# Editing a nanobody against an anti-sigma factor antagonist

The target is the anti-sigma factor antagonist from Baekduia soli.

Target sequence: MPPVSRPPASEPFRIDARPRAGGATVLAVAGEVDLVSAPELAAAIAAAGGGPVVVDLSEVVFMDSSGLNVILQATRSARAEGWSFAVAPQLSEPVARLFELTAMDGYLPFDGRA

Starting nanobody, numbered sequentially along the chain: EVQLVESGGGTVQPGGSLRLSCEVSGTFFSVMRAGWDRQAPGKQRELVATINLFDLIKYADSVKGRFAISRDKDKNTVYLEMNNLKPEDTAVYYCDVRTLNIRTGEPSHSWGQGTQVTVSS

Backbone model:
């Protein structure tokens, strides 16, 4: 899947794992989530196992179907295996557009929602 | 930027079946989600079924268990199999497609012209 749009200069991809009250791990993702970086996000989600995981996509400047698939697979795995996975509700504009375009916003679990 | 070719409507008796098709054509596009809305006379247009690029499917409660949405990625065609049709399914069915231009990144939202489905007792 080719990207929807790209910023003029690349942002470095990074993931910062941050503990949160209640035993949750927040994975703060920045930069571009694409074919190259998506496996790193998948690995970080897997490594954060043992408690609730929240992925914060508010600083993601670009995401394609590879990144979206990681989020989908984490959602499916969490539901099937009985652990907690959610997406932080504050989304960057590119991610929010992608979620709306694909109707994923009606499927994905958002943190802080009933 | 894309063209939709709808087919498969018609008139059937209650309990009958129909299959709707929506072929998406154009250049440099990718289908992000597709499906059908319907509108009966004097009623609001309602979502019937959608399928996205990962084959995640959503149905209106009124059609669950009777309708099945699917797609053929090679033909860029979406299908709605409508079984056990009831008089309340009578409506114009509109193909509803969202695409992405793979060269420019521009999204597009397209509706078909509509296909009449009539279930008469």

All structures and binding changes here are computed predictions, and none has been measured.

## L100R

With L100R, predicted binding comes out far weaker than for the starting design. The binder's L100, in CDR3, only grazes L101 on a target helix, and with arginine the complex has no reliable pose. A long, charged side chain probably suits this nonpolar neighbour poorly.

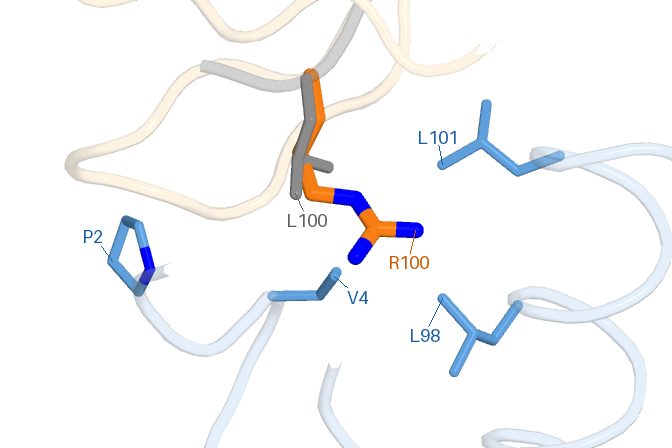
L100R overlaid on the earlier pose near target P2, V4, L98 and L101, with the old side chain gray, the new one orange and target residues blue. In every panel, a dashed line is a polar contact in that particular model; some don't hold up in repeat predictions, and the text doesn't count them.

## R33E

With R33E installed, the nanobody is predicted to be a much inferior binder. Its R33, in CDR1, hydrogen bonds to the backbone of target E100 and rests against target A103. Glutamate gives no dependable placement, perhaps because it brings a negative charge close to E100.

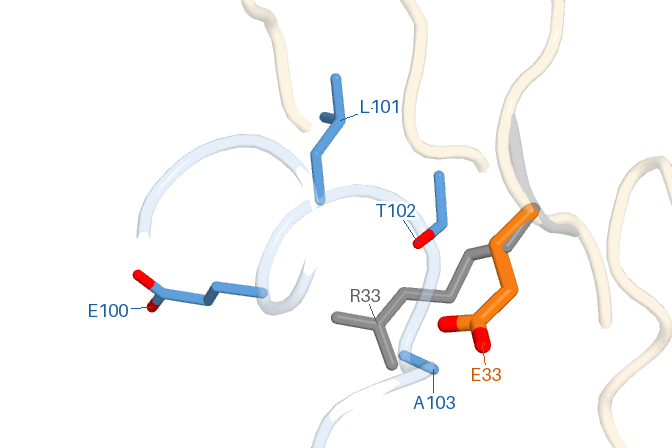
R33E overlaid on the earlier pose near target E100, L101, T102 and A103.

## L100V

Under L100V, the modelled interaction is essentially unaffected. Valine brushes target L101 just as leucine does, which suggests that a smaller nonpolar side chain is enough at this edge of the interface. The starting design remains the best so far.

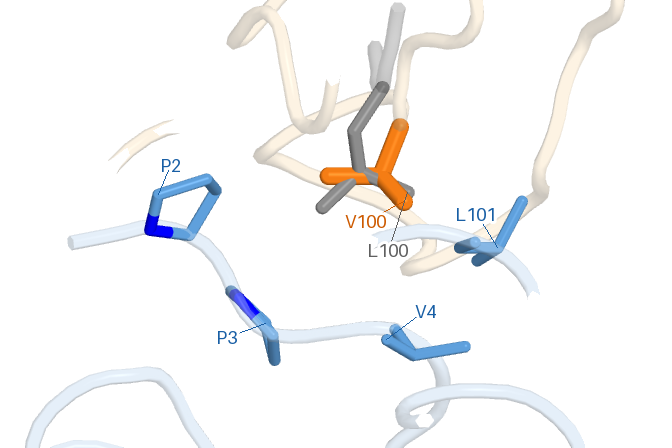
L100V with target P2, P3, V4 and L101.

## R33L

R33L is predicted to be favorable for binding. Leucine gives up the hydrogen bond to the backbone of target E100 but still lies against target A103, a natural nonpolar partner. The binder's R98 now bonds to the E100 backbone instead, so the gain may come from dividing these two jobs between two residues. R33L is carried forward.

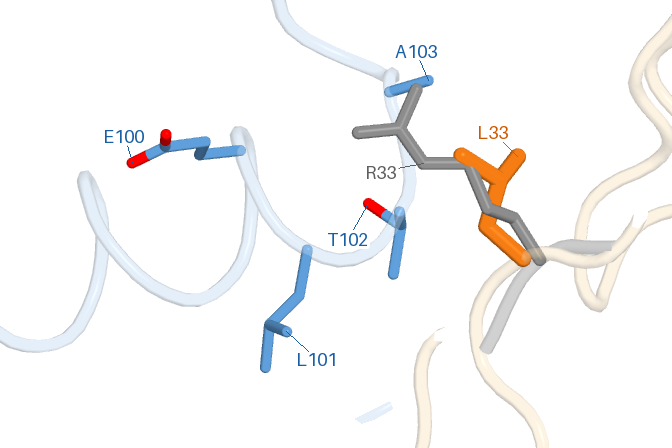
R33L with target E100, L101, T102 and A103.

## R98M

The R98M variant shows far poorer predicted binding than the best design so far. The binder's R98, in CDR3, both lies against target L101 and bonds to the backbone of target E100. Methionine offers a similar nonpolar stem but cannot donate a side-chain hydrogen bond, which may be why no credible pose emerges.

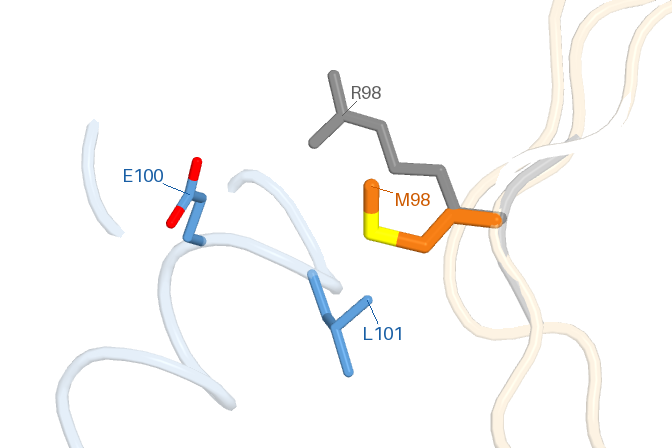
R98M overlaid on the earlier pose near target E100 and L101.

## M32F

With M32F, computed binding comes out much weaker. The binder's M32, in CDR1, fits against target L101 and T102, whereas phenylalanine leaves the docking uncertain. Both are hydrophobic, so shape is the likely difference: methionine can bend around a helix surface where a rigid ring cannot.

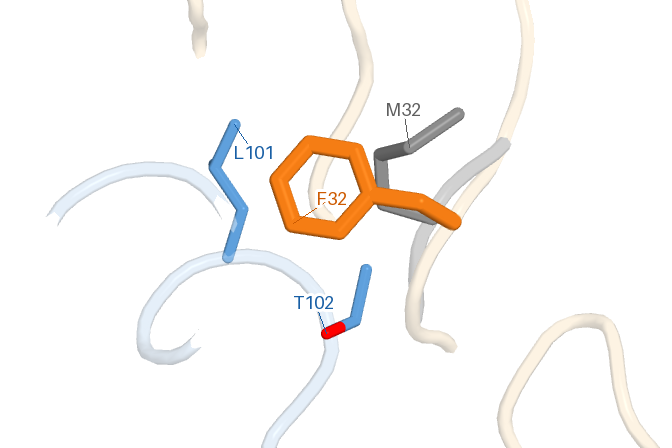
M32F overlaid on the earlier pose near target L101 and T102.

## M32Q + L53H + F54I

With M32Q + L53H + F54I installed, the nanobody is expected to bind far less well. Beforehand, binder M32 meets target L101 and T102. In CDR2, L53 meets target T102, and F54 covers target S65, L68, N69, L72 and M104. The variant has no trustworthy pose. Making two nonpolar contacts more polar could be costly, but no single edit can be blamed.

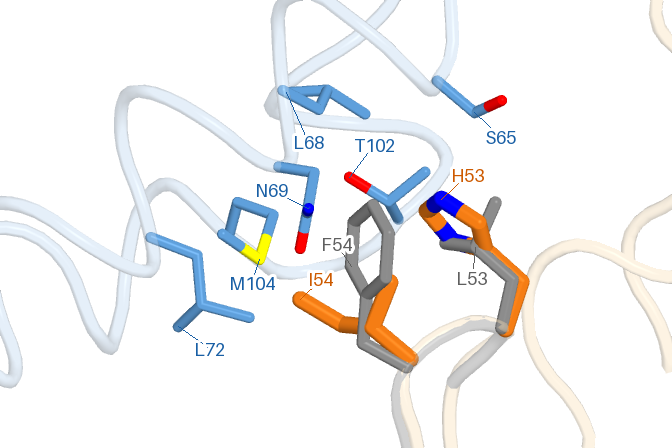
F54I and L53H overlaid on the earlier pose near target S65, L68, N69, L72, T102 and M104.

## P107I

Under P107I, the modelled interaction is strongly disfavoured. The binder's P107, in CDR3, sits against target L101, and isoleucine yields no well-defined complex. The longer, branched side chain may crowd this spot or change the path of the loop.

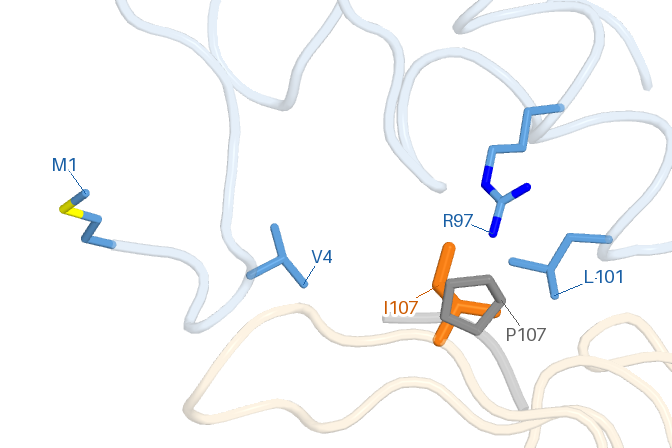
P107I with target M1, V4, R97 and L101.

## F54I + I102P + P107G

F54I + I102P + P107G is predicted to be favorable for binding. Binder I54 keeps the contacts with target S65, L68, L72 and M104 and drops N69, so an aliphatic side chain can serve this largely nonpolar patch. Binder position 102 has no lasting contact before or after, and G107 only skims target R97 and L101, where proline sat firmly against L101.

Elsewhere, binder L53 gains target S65 and binder L56 loses target M104. Adding one proline and removing another may reshape CDR3, but the credit cannot be divided among the edits. All three are carried forward.

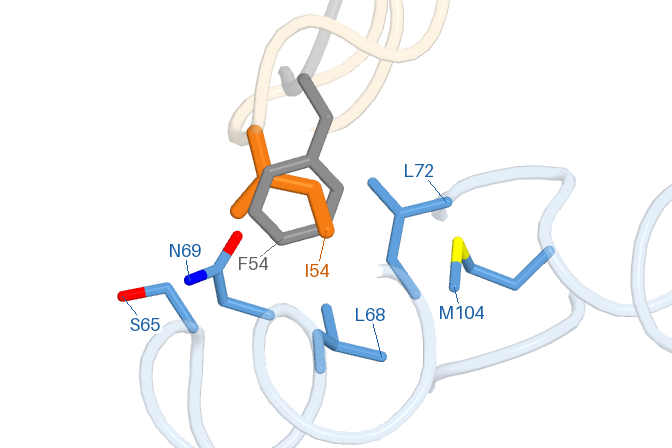
F54I with target S65, L68, N69, L72 and M104.

## K58Y

The K58Y variant shows better predicted binding and becomes the best design so far. Neither lysine nor tyrosine at this CDR2 position stays in touch with the target, so the contacts do not explain the gain.

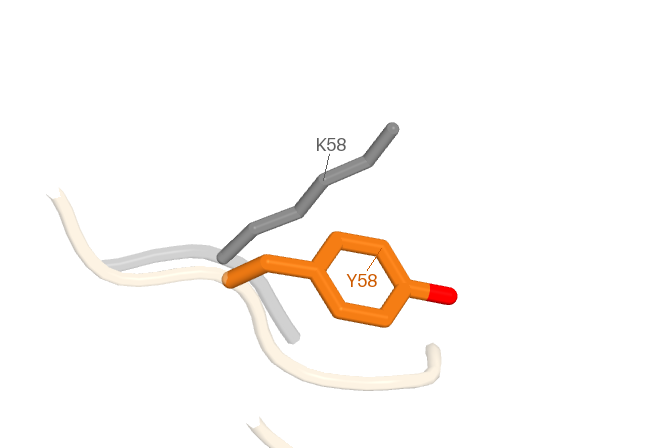
K58Y, with no target residue close enough to be drawn.

## R103I

With R103I, computed binding comes out about equal to that of the best design so far. The binder's R103, in CDR3, has no persistent contact, and isoleucine adds only a glancing one with V4 near the target's N-terminus. That appears too little to matter, and arginine stays.

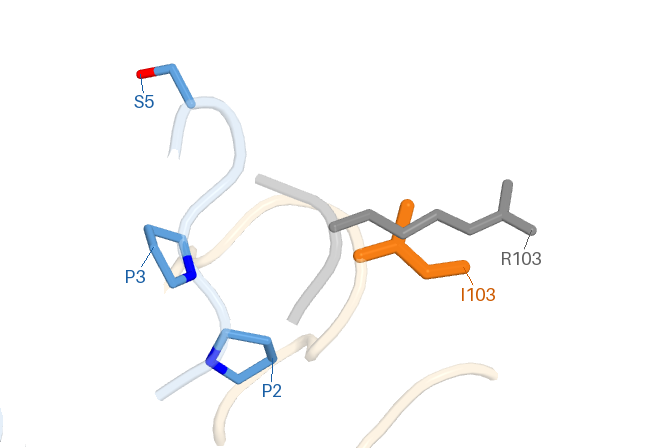
R103I with target P2, P3 and S5.

## L53H + L56W + G105W

With L53H + L56W + G105W installed, the nanobody is predicted to be a far inferior binder. Beforehand, binder L53 lies against target S65 and T102, binder L56 lies against target L72 and Y107, and the backbone of G105 in CDR3 hydrogen bonds to target R97. Putting rings at all three sites leaves no convincing pose. Crowding is plausible, though the edits cannot be separated.

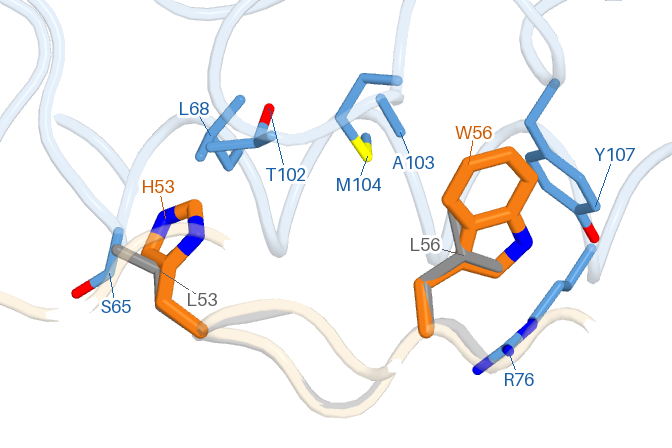
L56W and L53H overlaid on the earlier pose near target S65, L68, R76, T102, A103, M104 and Y107.

## L53W

Under L53W, the modelled interaction is heavily disfavoured. Binder L53 touches S65 on one target helix and T102 on another, while the tryptophan variant cannot be placed with confidence. The space between these residues probably accommodates leucine but not a large, flat ring.

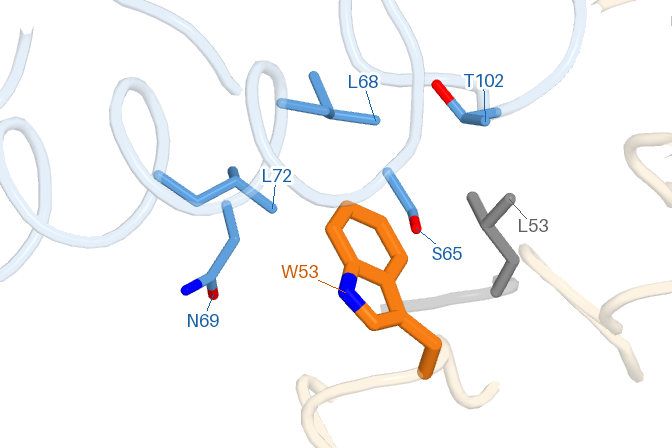
L53W with target S65, L68, N69, L72 and T102.

## L33D + N52F + L100D

L33D + N52F + L100D is predicted to be unfavorable for binding, and the nanobody docks differently. Binder position 33 trades its contact with target A103 for a salt bridge to target R76. In CDR2, N52 touches target T102 and hydrogen bonds to its backbone, whereas F52 lies on target L68, L72 and M104. Binder D100 loses leucine's faint contacts with target R97 and L101.

The new contacts are chemically sensible, yet they apparently do not make up for those of the earlier pose. Which edit drives the change is unresolved.

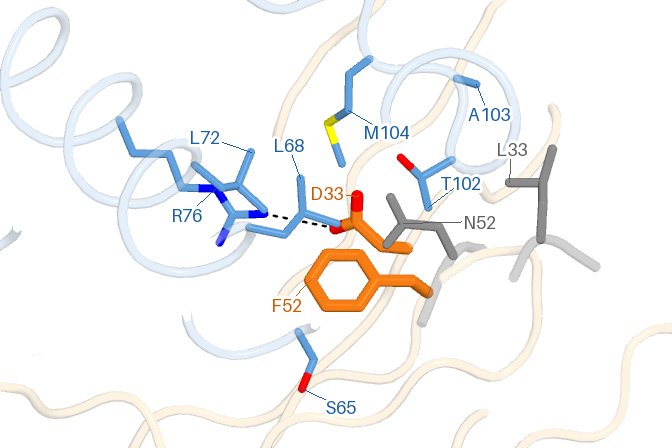
N52F and L33D with target S65, L68, L72, R76, T102, A103 and M104.

## R103A

The R103A variant shows essentially unchanged predicted binding. Neither side chain keeps a contact with the target. Together with R103I, this suggests that binder position 103 needs neither charge nor bulk. The edit is not kept.

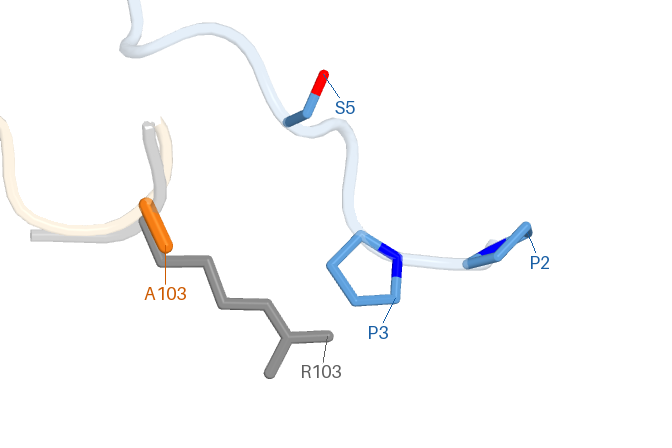
R103A with target P2, P3 and S5.

## G105A

With G105A, computed binding comes out level with the best design so far. The hydrogen bond to target R97 uses the binder's backbone, which alanine supplies just as glycine does. The added methyl group seems to fit without helping, and glycine stays.

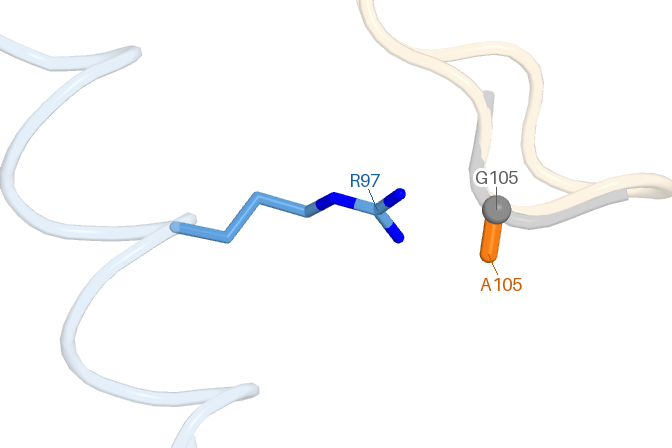
G105A with target R97.

## I54V

With I54V installed, the nanobody is predicted to be an equivalent binder. Valine keeps target S65, L68 and L72 and exchanges M104 for N69. The patch seems to accept either branched nonpolar side chain, and isoleucine is retained.

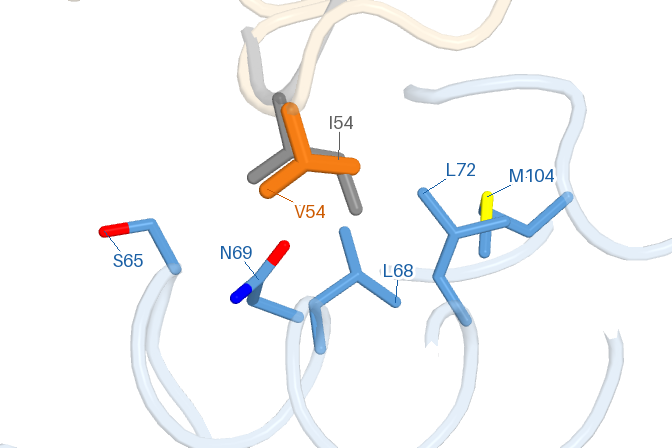
I54V with target S65, L68, N69, L72 and M104.

## L53F

Under L53F, the modelled interaction is sharply disfavoured. In place of leucine's contacts with target S65 and T102, there is no reliable pose. Phenylalanine preserves hydrophobicity, so, as with tryptophan, the likely problem is fitting a ring into this space.

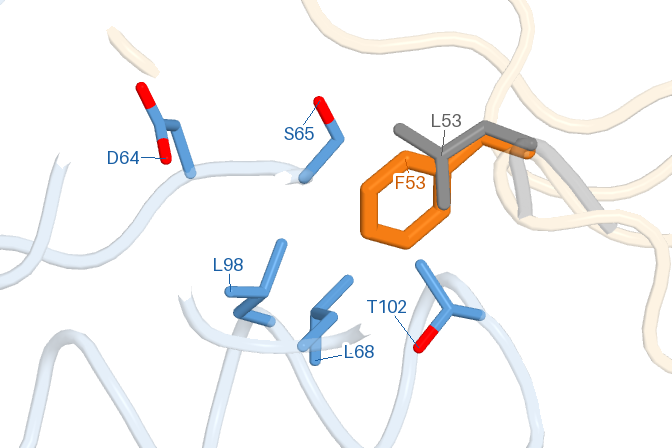
L53F overlaid on the earlier pose near target D64, S65, L68, L98 and T102.

## The final design

The best design overall carries R33L + F54I + K58Y + I102P + P107G. It is predicted to bind far better than the starting nanobody, with moderate confidence in the modelled interface.

Final sequence: EVQLVESGGGTVQPGGSLRLSCEVSGTFFSVMLAGWDRQAPGKQRELVATINLIDLIYYADSVKGRFAISRDKDKNTVYLEMNNLKPEDTAVYYCDVRTLNPRTGEGSHSWGQGTQVTVSS

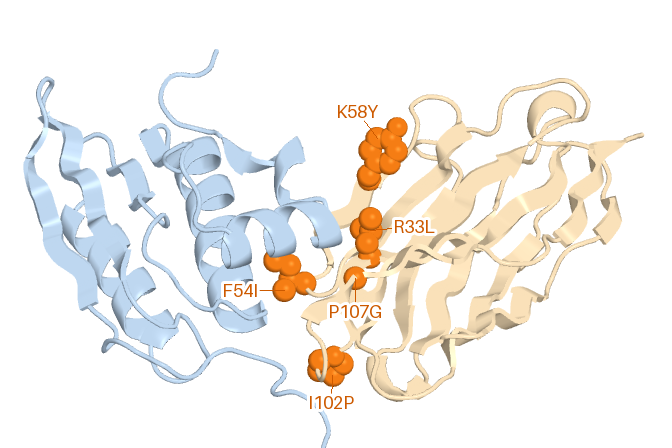
The whole final complex, with the target pale blue, the binder pale orange and the side chains that differ from the start as orange spheres.

## What this target wants from a binder

The predictions favor compact or flexible nonpolar side chains against a mostly helical surface. On the binder, these are methionine at 32 against target L101 and T102, leucine at 33 against A103, and leucine at 53 against S65 and T102. Isoleucine or valine at binder position 54 covers target S65, L68 and L72, and leucine at 56 meets target L72 and Y107.

They also favor keeping the hydrogen bonds: binder R98 to the backbone of target E100, binder N52 to the backbone of target T102, and the backbone of binder G105 or A105 to target R97. Y58 helps without a lasting contact, P102 and G107 are supported only together with I54, and binder position 103 is tolerant.

The predictions argue against aromatic rings at binder positions 32 and 53, glutamate at 33, methionine in place of R98, arginine at 100 and isoleucine at 107.